Interviewer: We start with an antibody Fv against a putative transmembrane protein from Alphaproteobacteria.

Target, possibly a single domain: MLSALNTARRSDGQGPLVISESLCRAALSHARDLAGQGLVGHRGTDGSTPAMRAPRTGFDGRVLGEVVARAPDHEVSVLRDWLDQPESRAVLLDPQARQMGVARHVTPDGMGWWVLLVGTGGDQG

Starting design: VH: QVQLKESGPGLVAPSQSLSITCTVSGFSLTKQGVHWVRQPPGKGLEWLGIIDTEGVTFYDSALMSRLSISKDNSKSQVFLKMNSLQSTDTAMYYCASTVVKGDGYRTYWGQGTLVTVSA VL: DVLMTQTPLSLPVSLGDQASISCRSSQILHSGNENNFLEWYLQKPGQSPKLLIYKVSTRASGVPDRFSGSGSGTDFTLKISGVEAEDLGVYYCFQSLSLPLTFGGGTQLEIK

Co-folded model of the target and the binder:
């Protein structure tokens, strides 16, 4: 995921992202919540937003955006679909973004629940 | 039935501390976060802070040195404390919660409690 | 902090008119692929605020379809087609992307 996204970012004239393990853990927690809800969205069942969830796992920067998906597909297909949609493309190509976290949760029916976060100002970036 | 109700002191002297309790029913504080919002008379809404399900707090940048939010999950109570009150802290104080149910957002607000800071 | 600027501050209308309220953020509110982080609240006189619109354009439960939201990036609009007396009050935009969370300054919808 990171390498493919950084290729797309370089092609758009943007700087590269680095992985934040804290953002990955926040992404995984939200992916599990989405699977429990049976739908995609940015609010958790507890009313939380991405900005509230990231600090729970130790991210100390600012969340710039979040993209979500429900798909059984390989991560390359999920990234391509996000980059093809203007709103999710704007999140992934944000000029201010410096860190990312991504996670997939797979439910027993084989469905993938994907969450990707981008942020700036974190310790790892 | 989800309800939030604020209970505060009404009148408080300058330089003293404010304590307001938000009592919730119809949901668990381990499953939903609670926001605090105030509104000075005749003025707009000001977000003060939140305490989340795990007890993590976030505050307004300008007020964070004077604010403290805490909760007691077993009593279904959330507490707002503000130190060093000034007349500009006179406002209606609200607690509120937002949740996702089914495919939509639901937002619940208390009725508010007026706090007047006056000698 | 993200500054949310609403215009106009006061919007006098006749019943049945269309009303339009603008909200501009000081930073781009990045839309996720499923929602945005912009909400609209209505506060009627003497009442607590009520959620009207979330995700830029999604009406909350029980909100009439004469209310519509639109926008992206930093520029957002709430429109009311055919204003009714029950629509009078103060409208606030609200961003939930960046901490601290912030409201706009409010727009008072009132009768001419």
């Amino acid at each position: 995921m990171l390498s493919a996204l950084n290729t797309a970012r370089r092609s758009d004239g943007q700087g590269p992202l680095v992985i934040s393990e804290s953002l990955c853990r926040a992404a995984l927690s939200h992916a599990r919540d989405l699977a429990g809800q049976g739908l995609v969205g940015h609010r958790g069942t507890d009313g939380s937003t991405p900005a509230m969830r990231a600090p729970r796992t130790g991210f100390d920067g600012r969340v710039l955006g979040e993209v979500v998906a429900r798909a059984p597909d390989h991560e390359v297909s999920v990234l391509r679909d996000w980059l093809d949609q203007p709103e999710s493309r704007a999140v992934l190509l944000d000029p201010q973004a410096r860190q990312m976290g991504v996670a997939r949760h797979v439910t027993p029916d084989g469905m993938g629940w994907w969450v990707l976060l981008v942020g700036t100002g974190g310790d790892q970036g | 039935q989800v309800q939030l109700k604020e209970s505060g002191p009404g009148l408080v002297a300058p330089s003293q501390s404010l304590s307001i309790t938000c009592t919730v029913s119809g949901f668990s504080l381990t499953k939903q976060g609670v926001h605090w919002v105030r509104q000075p008379p005749g003025k707009g809404l000001e977000w003060l802070g939140i305490i989340d399900t795990e007890g993590v707090t976030f505050y307004d940048s300008a007020l964070m040195s004077r604010l403290s939010i805490s909760k007691d999950n077993s009593k279904s109570q959330v507490f707002l404390k503000m130190n060093s009150l000034q007349s500009t802290d006179t406002a209606m104080y609200y607690c509120a919660s937002t949740v996702v149910k089914g495919d939509g957002y639901r937002t619940y607000w208390g009725q508010g409690t007026l706090v007047t800071v006056s000698a | 902090d993200v500054l949310m600027t609403q215009t106009p501050l006061s919007l006098p209308v006749s019943l049945g008119d269309q009303a339009s309220i603008s909200c501009r953020s000081s930073q781009i509110l990045h839309s996720g692929n499923e929602n945005n982080f912009l909400e609209w609240y209505l506060q009627k006189p003497g009442q607590s605020p009520k959620l009207l619109i979330y995700k830029v354009s999604t009406r909350a439960s029980g909100v009439p379809d004469r209310f519509s939201g639109s926008g992206s990036g930093t520029d957002f609009t709430l429109k009311i087609s055919g204003v009714e007396a029950e629509d009078l009050g103060v409208y606030y935009c609200f961003q939930s992307l960046s901490l601290p969370l912030t409201f706009g300054g409010g727009t008072q919808l009132e009768i001419k």

How does the antibody sit?

Designer: Every structure and binding effect here is computed rather than measured. Numbering is sequential along each chain.

Heavy-chain Gly33 forms a backbone hydrogen bond with target Asp46, heavy-chain Asp52 makes a salt bridge with target Arg56, and heavy-chain Ile50 and Phe58 cover target Met52. Target Arg43 lies against heavy-chain Val100 and Tyr105 and pairs with light-chain Glu39. In CDR-L1, light-chain Asn33 hydrogen-bonds to the backbone of target Val68, while light-chain Phe37 rests on target His42 and Pro50.

Interviewer: Consider heavy-chain Lys101Arg/light-chain Ser31Leu. Does it raise, lower, or preserve predicted binding?

Designer: It raises it. The serine only grazes target Val91, whereas the leucine lies against target Pro50 and Gly65 and bonds backbone to backbone with Glu66. The arginine brushes target Thr45, which gains a backbone hydrogen bond with heavy-chain Val100. Added nonpolar contact and backbone pairing may both help. This becomes the parent sequence, the best so far, on which the next round builds.

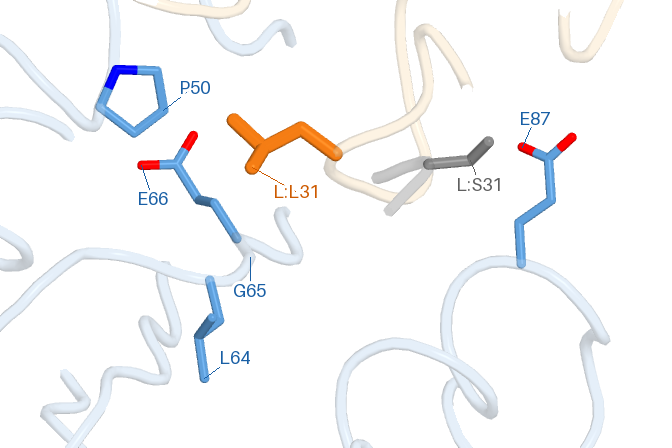
Light-chain Ser31Leu, old side chain gray and new orange, with target Pro50, Gly65 and Glu66 in blue. These views use one predicted model apiece and draw its polar contacts as dashes; only those that persist from model to model count as bonds in the text.

Interviewer: Up, down, or flat: how does heavy-chain Gly102Tyr/light-chain Gly32Ile affect modelled binding?

Designer: Down. The tyrosine, like the glycine before it, hardly reaches target Leu39. The isoleucine presses on target His42, which its predecessor only skims, but light-chain Asn33 loses its bond to that histidine and its contact with target Val67. Light-chain Leu31 also leaves target Gly65. A branched side chain may crowd this loop.

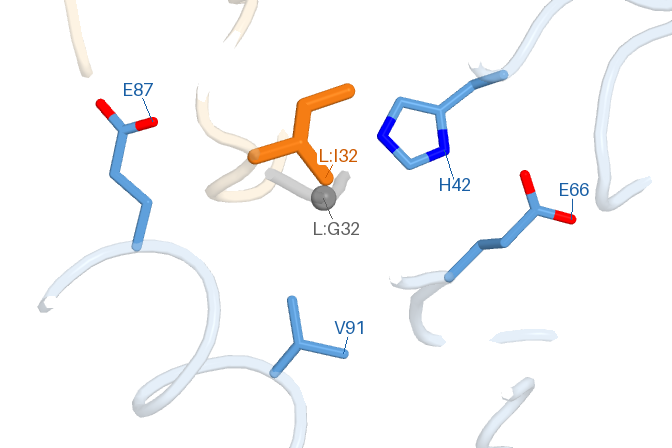
Light-chain Gly32Ile with target His42, Glu66, Glu87 and Val91.

Interviewer: Is light-chain Asn33Lys/Phe37Tyr predicted to bind better, worse, or the same as the parent sequence?

Designer: Far worse. In the parent, the asparagine hydrogen-bonds with target His42 and Val68, and the phenylalanine meets target His42 and Thr49. The variant cannot be placed reliably, so I can only infer that a long cation or an added hydroxyl fits poorly here.

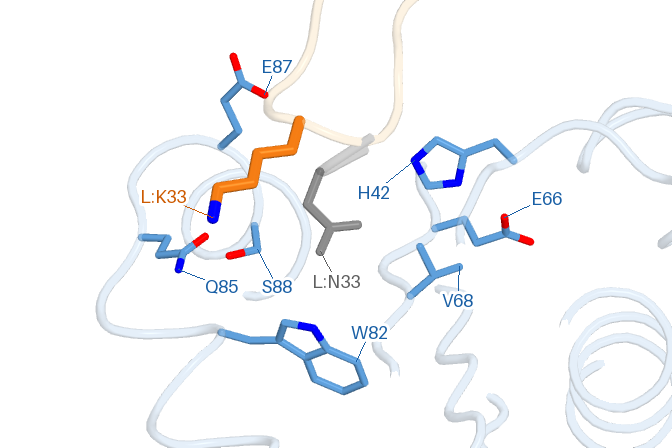
Light-chain Asn33Lys laid onto the parent's pose, with target His42, Val68 and Ser88.

Interviewer: Would light-chain Asn33Met/Phe37His be expected to bind any differently?

Designer: Yes, far more weakly. Methionine contacts target Trp82 and Gln85 but makes none of the asparagine's hydrogen bonds. The new histidine keeps the ring contact with target His42 but not Thr49. Light-chain Leu31 gains packing and a hydrogen bond at target His42, apparently too little compensation.

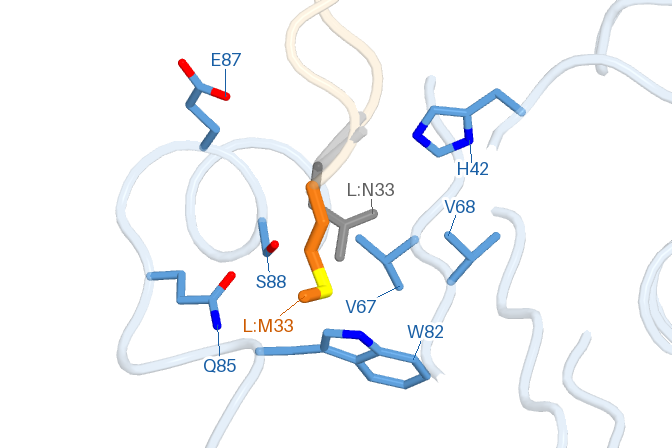
Light-chain Asn33Met with target His42, Val68, Trp82 and Gln85.

Interviewer: Which direction does computed binding move with heavy-chain Val100Ala/light-chain Phe37Asn?

Designer: Sharply downward. The valine fits against target Gly44 and Thr45 and bonds to the latter's backbone, while alanine just brushes Thr45. Replacing the phenylalanine leaves only a glancing touch on target His42. Light-chain Asn33 gains packing on target Val68, but both mutations remove nonpolar surface, which probably matters more.

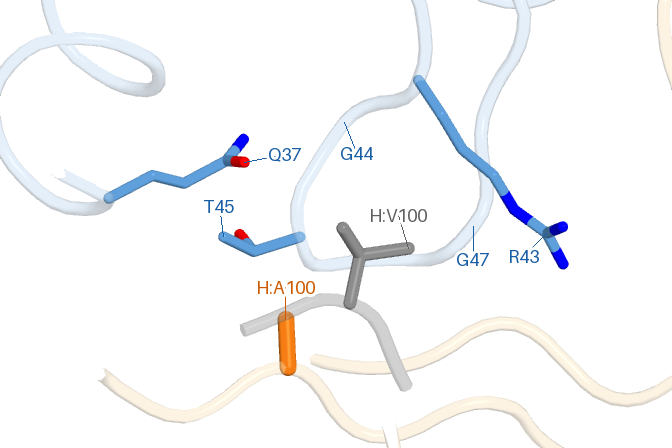
Heavy-chain Val100Ala with target Arg43, Gly44 and Thr45.

Interviewer: Consider light-chain Leu31Ser/Asn33Lys. Does it raise, lower, or preserve predicted binding?

Designer: It lowers it. Neither new residue keeps a steady contact, so the bonds from these positions to target Glu66, His42 and Val68 disappear. Heavy-chain Val100 also loses its bond to target Thr45, and light-chain Glu34 leaves target Val40 and Gly41. CDR-L1 seems to lose much of its anchoring.

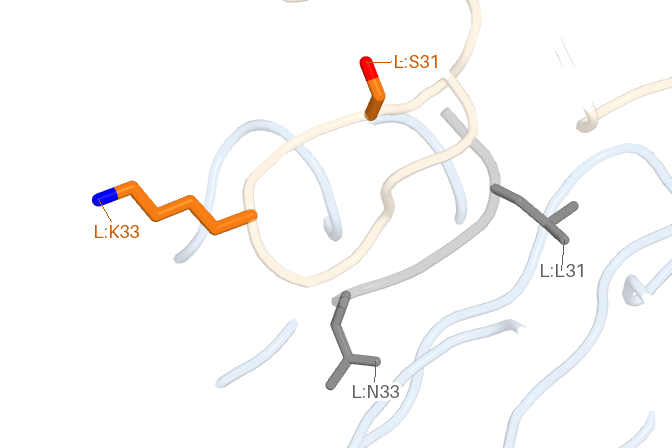
Light-chain Leu31Ser/Asn33Lys, with the parent laid onto the new pose and no target residue near enough to draw.

Interviewer: Up, down, or flat: what is predicted for heavy-chain Val100Ile/light-chain Asn35Leu?

Designer: Down. Isoleucine leans on target Arg43, giving up the valine's fit against target Gly44 and Thr45 and its backbone bond. Light-chain position 35 has no lasting contact either way. The valine may be just the size for that loop, though an indirect effect of the leucine remains possible.

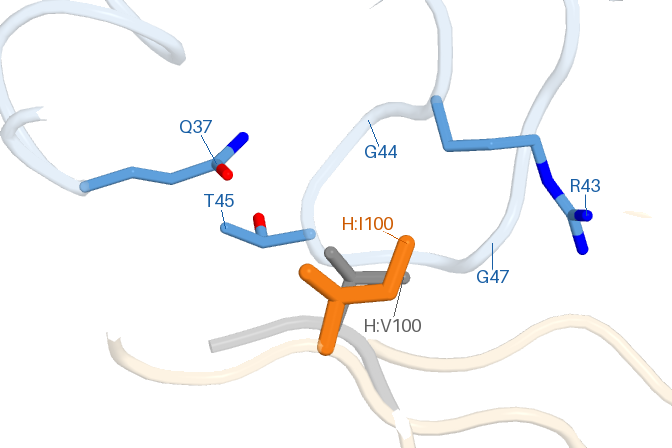
Heavy-chain Val100Ile with target Arg43, Gly44 and Thr45.

Interviewer: Is modelled binding better, worse, or the same with heavy-chain Asp52Phe/light-chain Asn33Ser?

Designer: Much worse. Phenylalanine touches target Met52 and Arg56 but cannot keep the aspartate's salt bridge. Heavy-chain Glu54 takes over that pairing, yet heavy-chain Ile50 and Phe58 come off target Met52. The shorter serine meets target Glu87 without the asparagine's hydrogen bonds. Either disturbance could explain the drop.

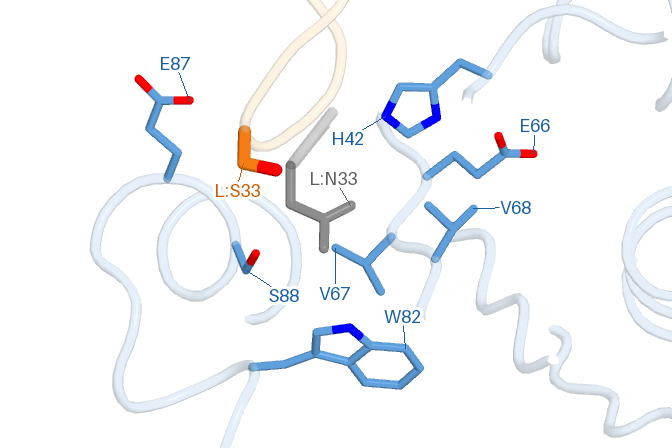
Light-chain Asn33Ser with target His42, Val68, Glu87 and Ser88.

Interviewer: Would heavy-chain Thr98Arg/Tyr105Phe bind any differently in the predictions?

Designer: Yes, far more weakly, and with no dependable pose. In the parent, the threonine skims target Arg43, Asp46 and Gly47, and the tyrosine rests on that arginine. A bulky positive charge there could clash, and the tyrosine's hydroxyl may matter too.

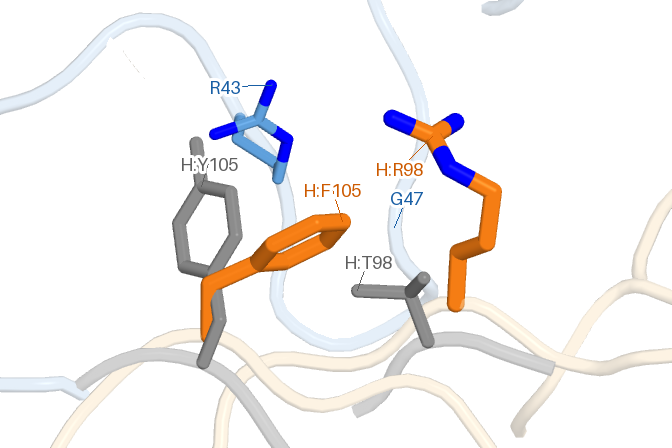
Heavy-chain Thr98Arg/Tyr105Phe with target Arg43 and Gly47.

Interviewer: Which way does predicted binding move with heavy-chain Glu54Lys/Phe58Lys?

Designer: Steeply downward. The parent's glutamate lies along target Arg56 and its phenylalanine covers target Met52. The variant's placement is uncertain, but lysines would plausibly repel the arginine and make a poor cover for the greasy methionine.

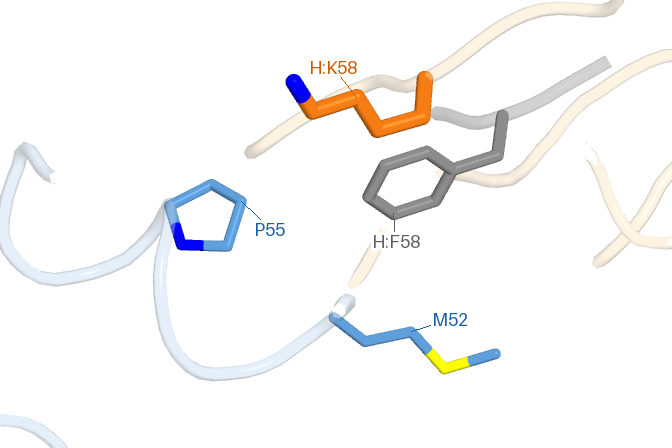
Heavy-chain Phe58Lys with target Met52 and Pro55.

Interviewer: Consider heavy-chain Gly33Asp/Tyr105Arg. Does it raise, lower, or preserve computed binding?

Designer: It lowers it greatly, and no trustworthy pose emerges. The glycine bonds to the backbone of target Asp46 and the tyrosine contacts target Arg43, so each mutation would bring like charges together. That is a reasonable explanation, but only an inference.

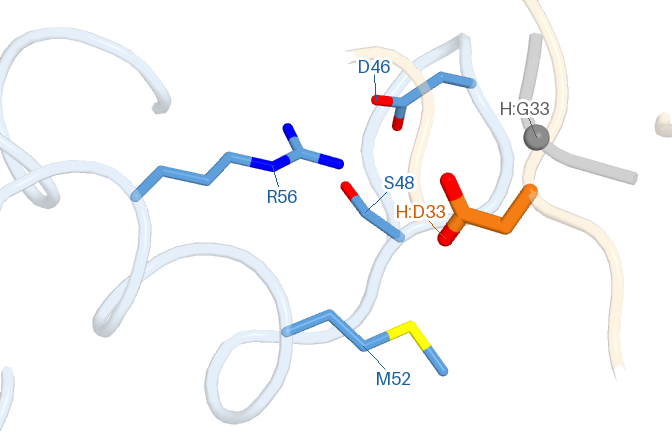
Heavy-chain Gly33Asp with target Asp46, Ser48, Met52 and Arg56.

Interviewer: Up, down, or flat: how does heavy-chain Tyr105Arg/light-chain Leu31Arg affect expected binding?

Designer: Far down, again without a convincing placement. Arginines replace the ring beside target Arg43 and the leucine on target Pro50 and Gly65. Both spots probably prefer uncharged packing, though this round cannot separate them.

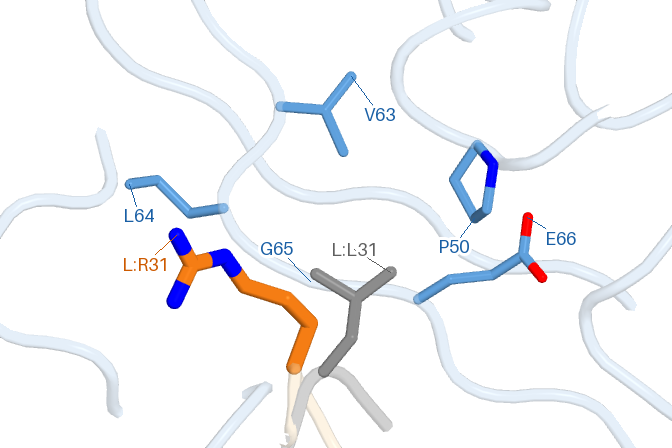
Light-chain Leu31Arg laid onto the parent's pose, with target Pro50, Gly65 and Glu66.

Interviewer: Is heavy-chain Gly102Asn/light-chain Gly32Ser better, worse, or the same for predicted binding?

Designer: About the same. Where the glycines make only faint contact, the asparagine meets target Leu39, and the serine bonds to the backbone of target Glu66 and touches Val67 and Ser88. However, light-chain Asn33 gives up packing on those last residues, and light-chain Glu34 loses a bond to target His42. The trades seem to cancel, and the parent sequence stays.

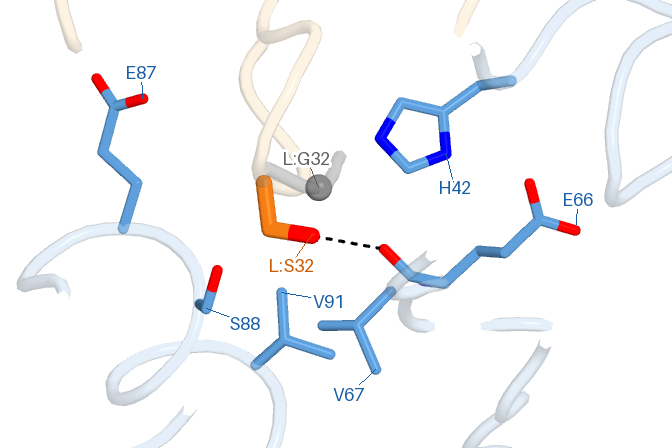
Light-chain Gly32Ser with target Glu66, Val67 and Ser88.

Interviewer: Would light-chain Leu97Asn/Ser98His be expected to bind any differently?

Designer: Yes, more strongly, and both mutations carry forward. Neither old residue steadily touches the target, and of the new ones only the asparagine grazes target Ala51. Elsewhere, heavy-chain Gln32 engages target Thr45 and Asp46, and light-chain His30 reaches target Val91, while losses include the bond from heavy-chain Val100 to target Thr45. These contacts do not clearly explain the gain.

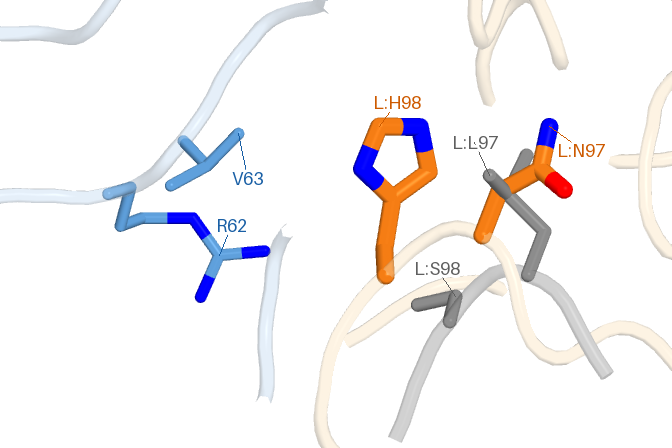
Light-chain Leu97Asn/Ser98His with target Arg62 and Val63.

Interviewer: Which direction does modelled binding move with light-chain His30Arg/Ser96Leu?

Designer: Upward, making this the parent sequence. The histidine contacts target Glu87, Ala90 and Val91, and the arginine keeps only Ala90. The leucine, like the serine, just skims target Arg43 and Thr49. The benefit may be indirect: light-chain Asn33 adds hydrogen bonds to target His42 and Glu66, and heavy-chain Val100 regains its bond to target Thr45 as heavy-chain Gln32 loses its own.

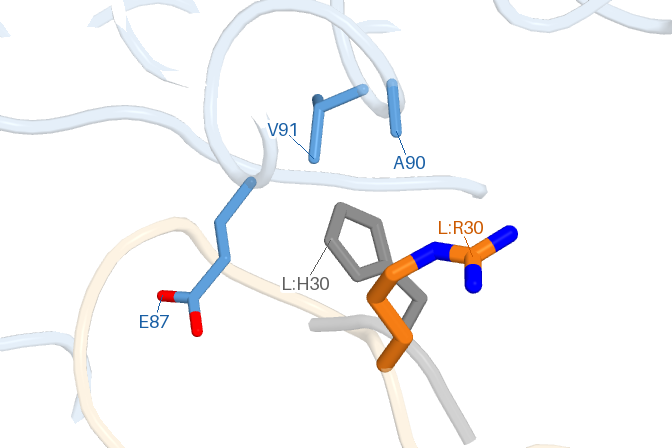
Light-chain His30Arg with target Glu87, Ala90 and Val91.

Interviewer: Consider heavy-chain Gln32Arg/Asp52Lys. Does it raise, lower, or preserve predicted binding?

Designer: It lowers it severely, leaving the pose unresolved. The parent's glutamine scarcely meets target Asp46, but its aspartate forms the salt bridge with target Arg56. Reversing that charge is the likelier cause, although the new arginine may contribute.

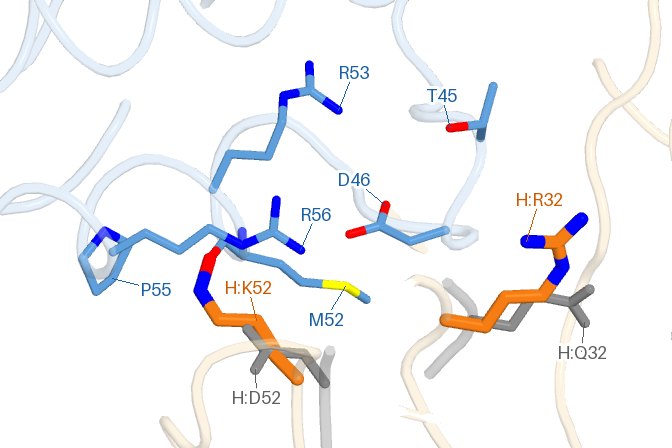
Heavy-chain Gln32Arg/Asp52Lys with target Asp46, Met52 and Arg56.

Interviewer: Up, down, or flat: how does heavy-chain Val99Thr/Arg106Tyr affect computed binding?

Designer: Down. The threonine bonds to the backbone of target Thr45, which the valine only brushes, and heavy-chain position 106 has no stable contact before or after. Meanwhile, light-chain Asn33 loses hydrogen bonds to target His42 and Ser88. Those losses may outweigh the local gain, and the parent sequence stays.

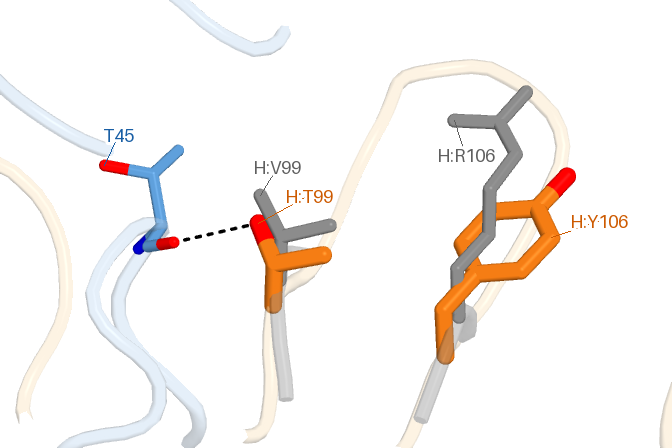
Heavy-chain Val99Thr/Arg106Tyr with target Thr45.

Interviewer: Which design comes out best overall?

Designer: The one carrying heavy-chain Lys101Arg and light-chain His30Arg/Ser31Leu/Ser96Leu/Leu97Asn/Ser98His. It is predicted to bind far better than the start, with a confidently modelled interface in which heavy-chain Arg101 also bonds to the backbone of target Thr45.

Its sequence is: VH: QVQLKESGPGLVAPSQSLSITCTVSGFSLTKQGVHWVRQPPGKGLEWLGIIDTEGVTFYDSALMSRLSISKDNSKSQVFLKMNSLQSTDTAMYYCASTVVRGDGYRTYWGQGTLVTVSA VL: DVLMTQTPLSLPVSLGDQASISCRSSQILRLGNENNFLEWYLQKPGQSPKLLIYKVSTRASGVPDRFSGSGSGTDFTLKISGVEAEDLGVYYCFQLNHLPLTFGGGTQLEIK

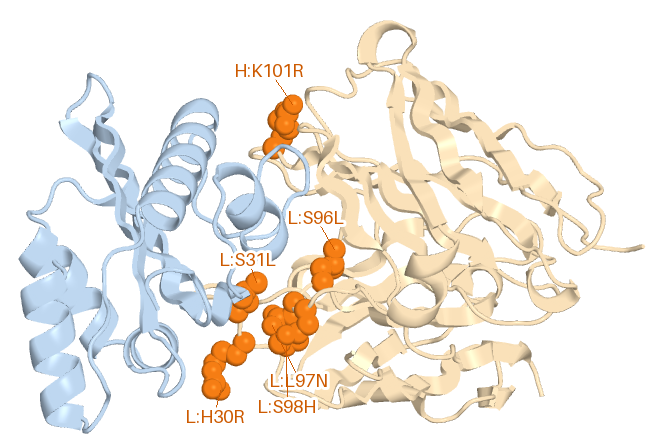
The whole final complex, target pale blue and binder pale orange, with side chains that differ from the start as orange spheres.

Interviewer: So what does this target want from a binder?

Designer: The predictions favor hydrogen bonds to its exposed backbone, supported by close packing. That means leucine at light-chain 31 against target Pro50 and Glu66, asparagine at light-chain 33 linking target His42, Glu66 and Val68, valine at heavy-chain 100 on target Thr45, and glycine at heavy-chain 33 beside target Asp46.

They also favor acidic partners for the target's arginines: heavy-chain Asp52 for Arg56, and light-chain Glu39 for Arg43, with heavy-chain Tyr105 alongside. Aromatic rings at light-chain 37 and heavy-chain 58 cover target His42 and Met52 respectively. There appears to be room for gains at lightly engaged positions, such as light-chain 96 to 98.

Because the mutations come in pairs, these individual preferences are inferences. Still, the predictions argue against positive charges near target Arg43 or Arg56, an acid beside target Asp46, bulk at light-chain 32, resizing heavy-chain Val100, and replacing light-chain Asn33.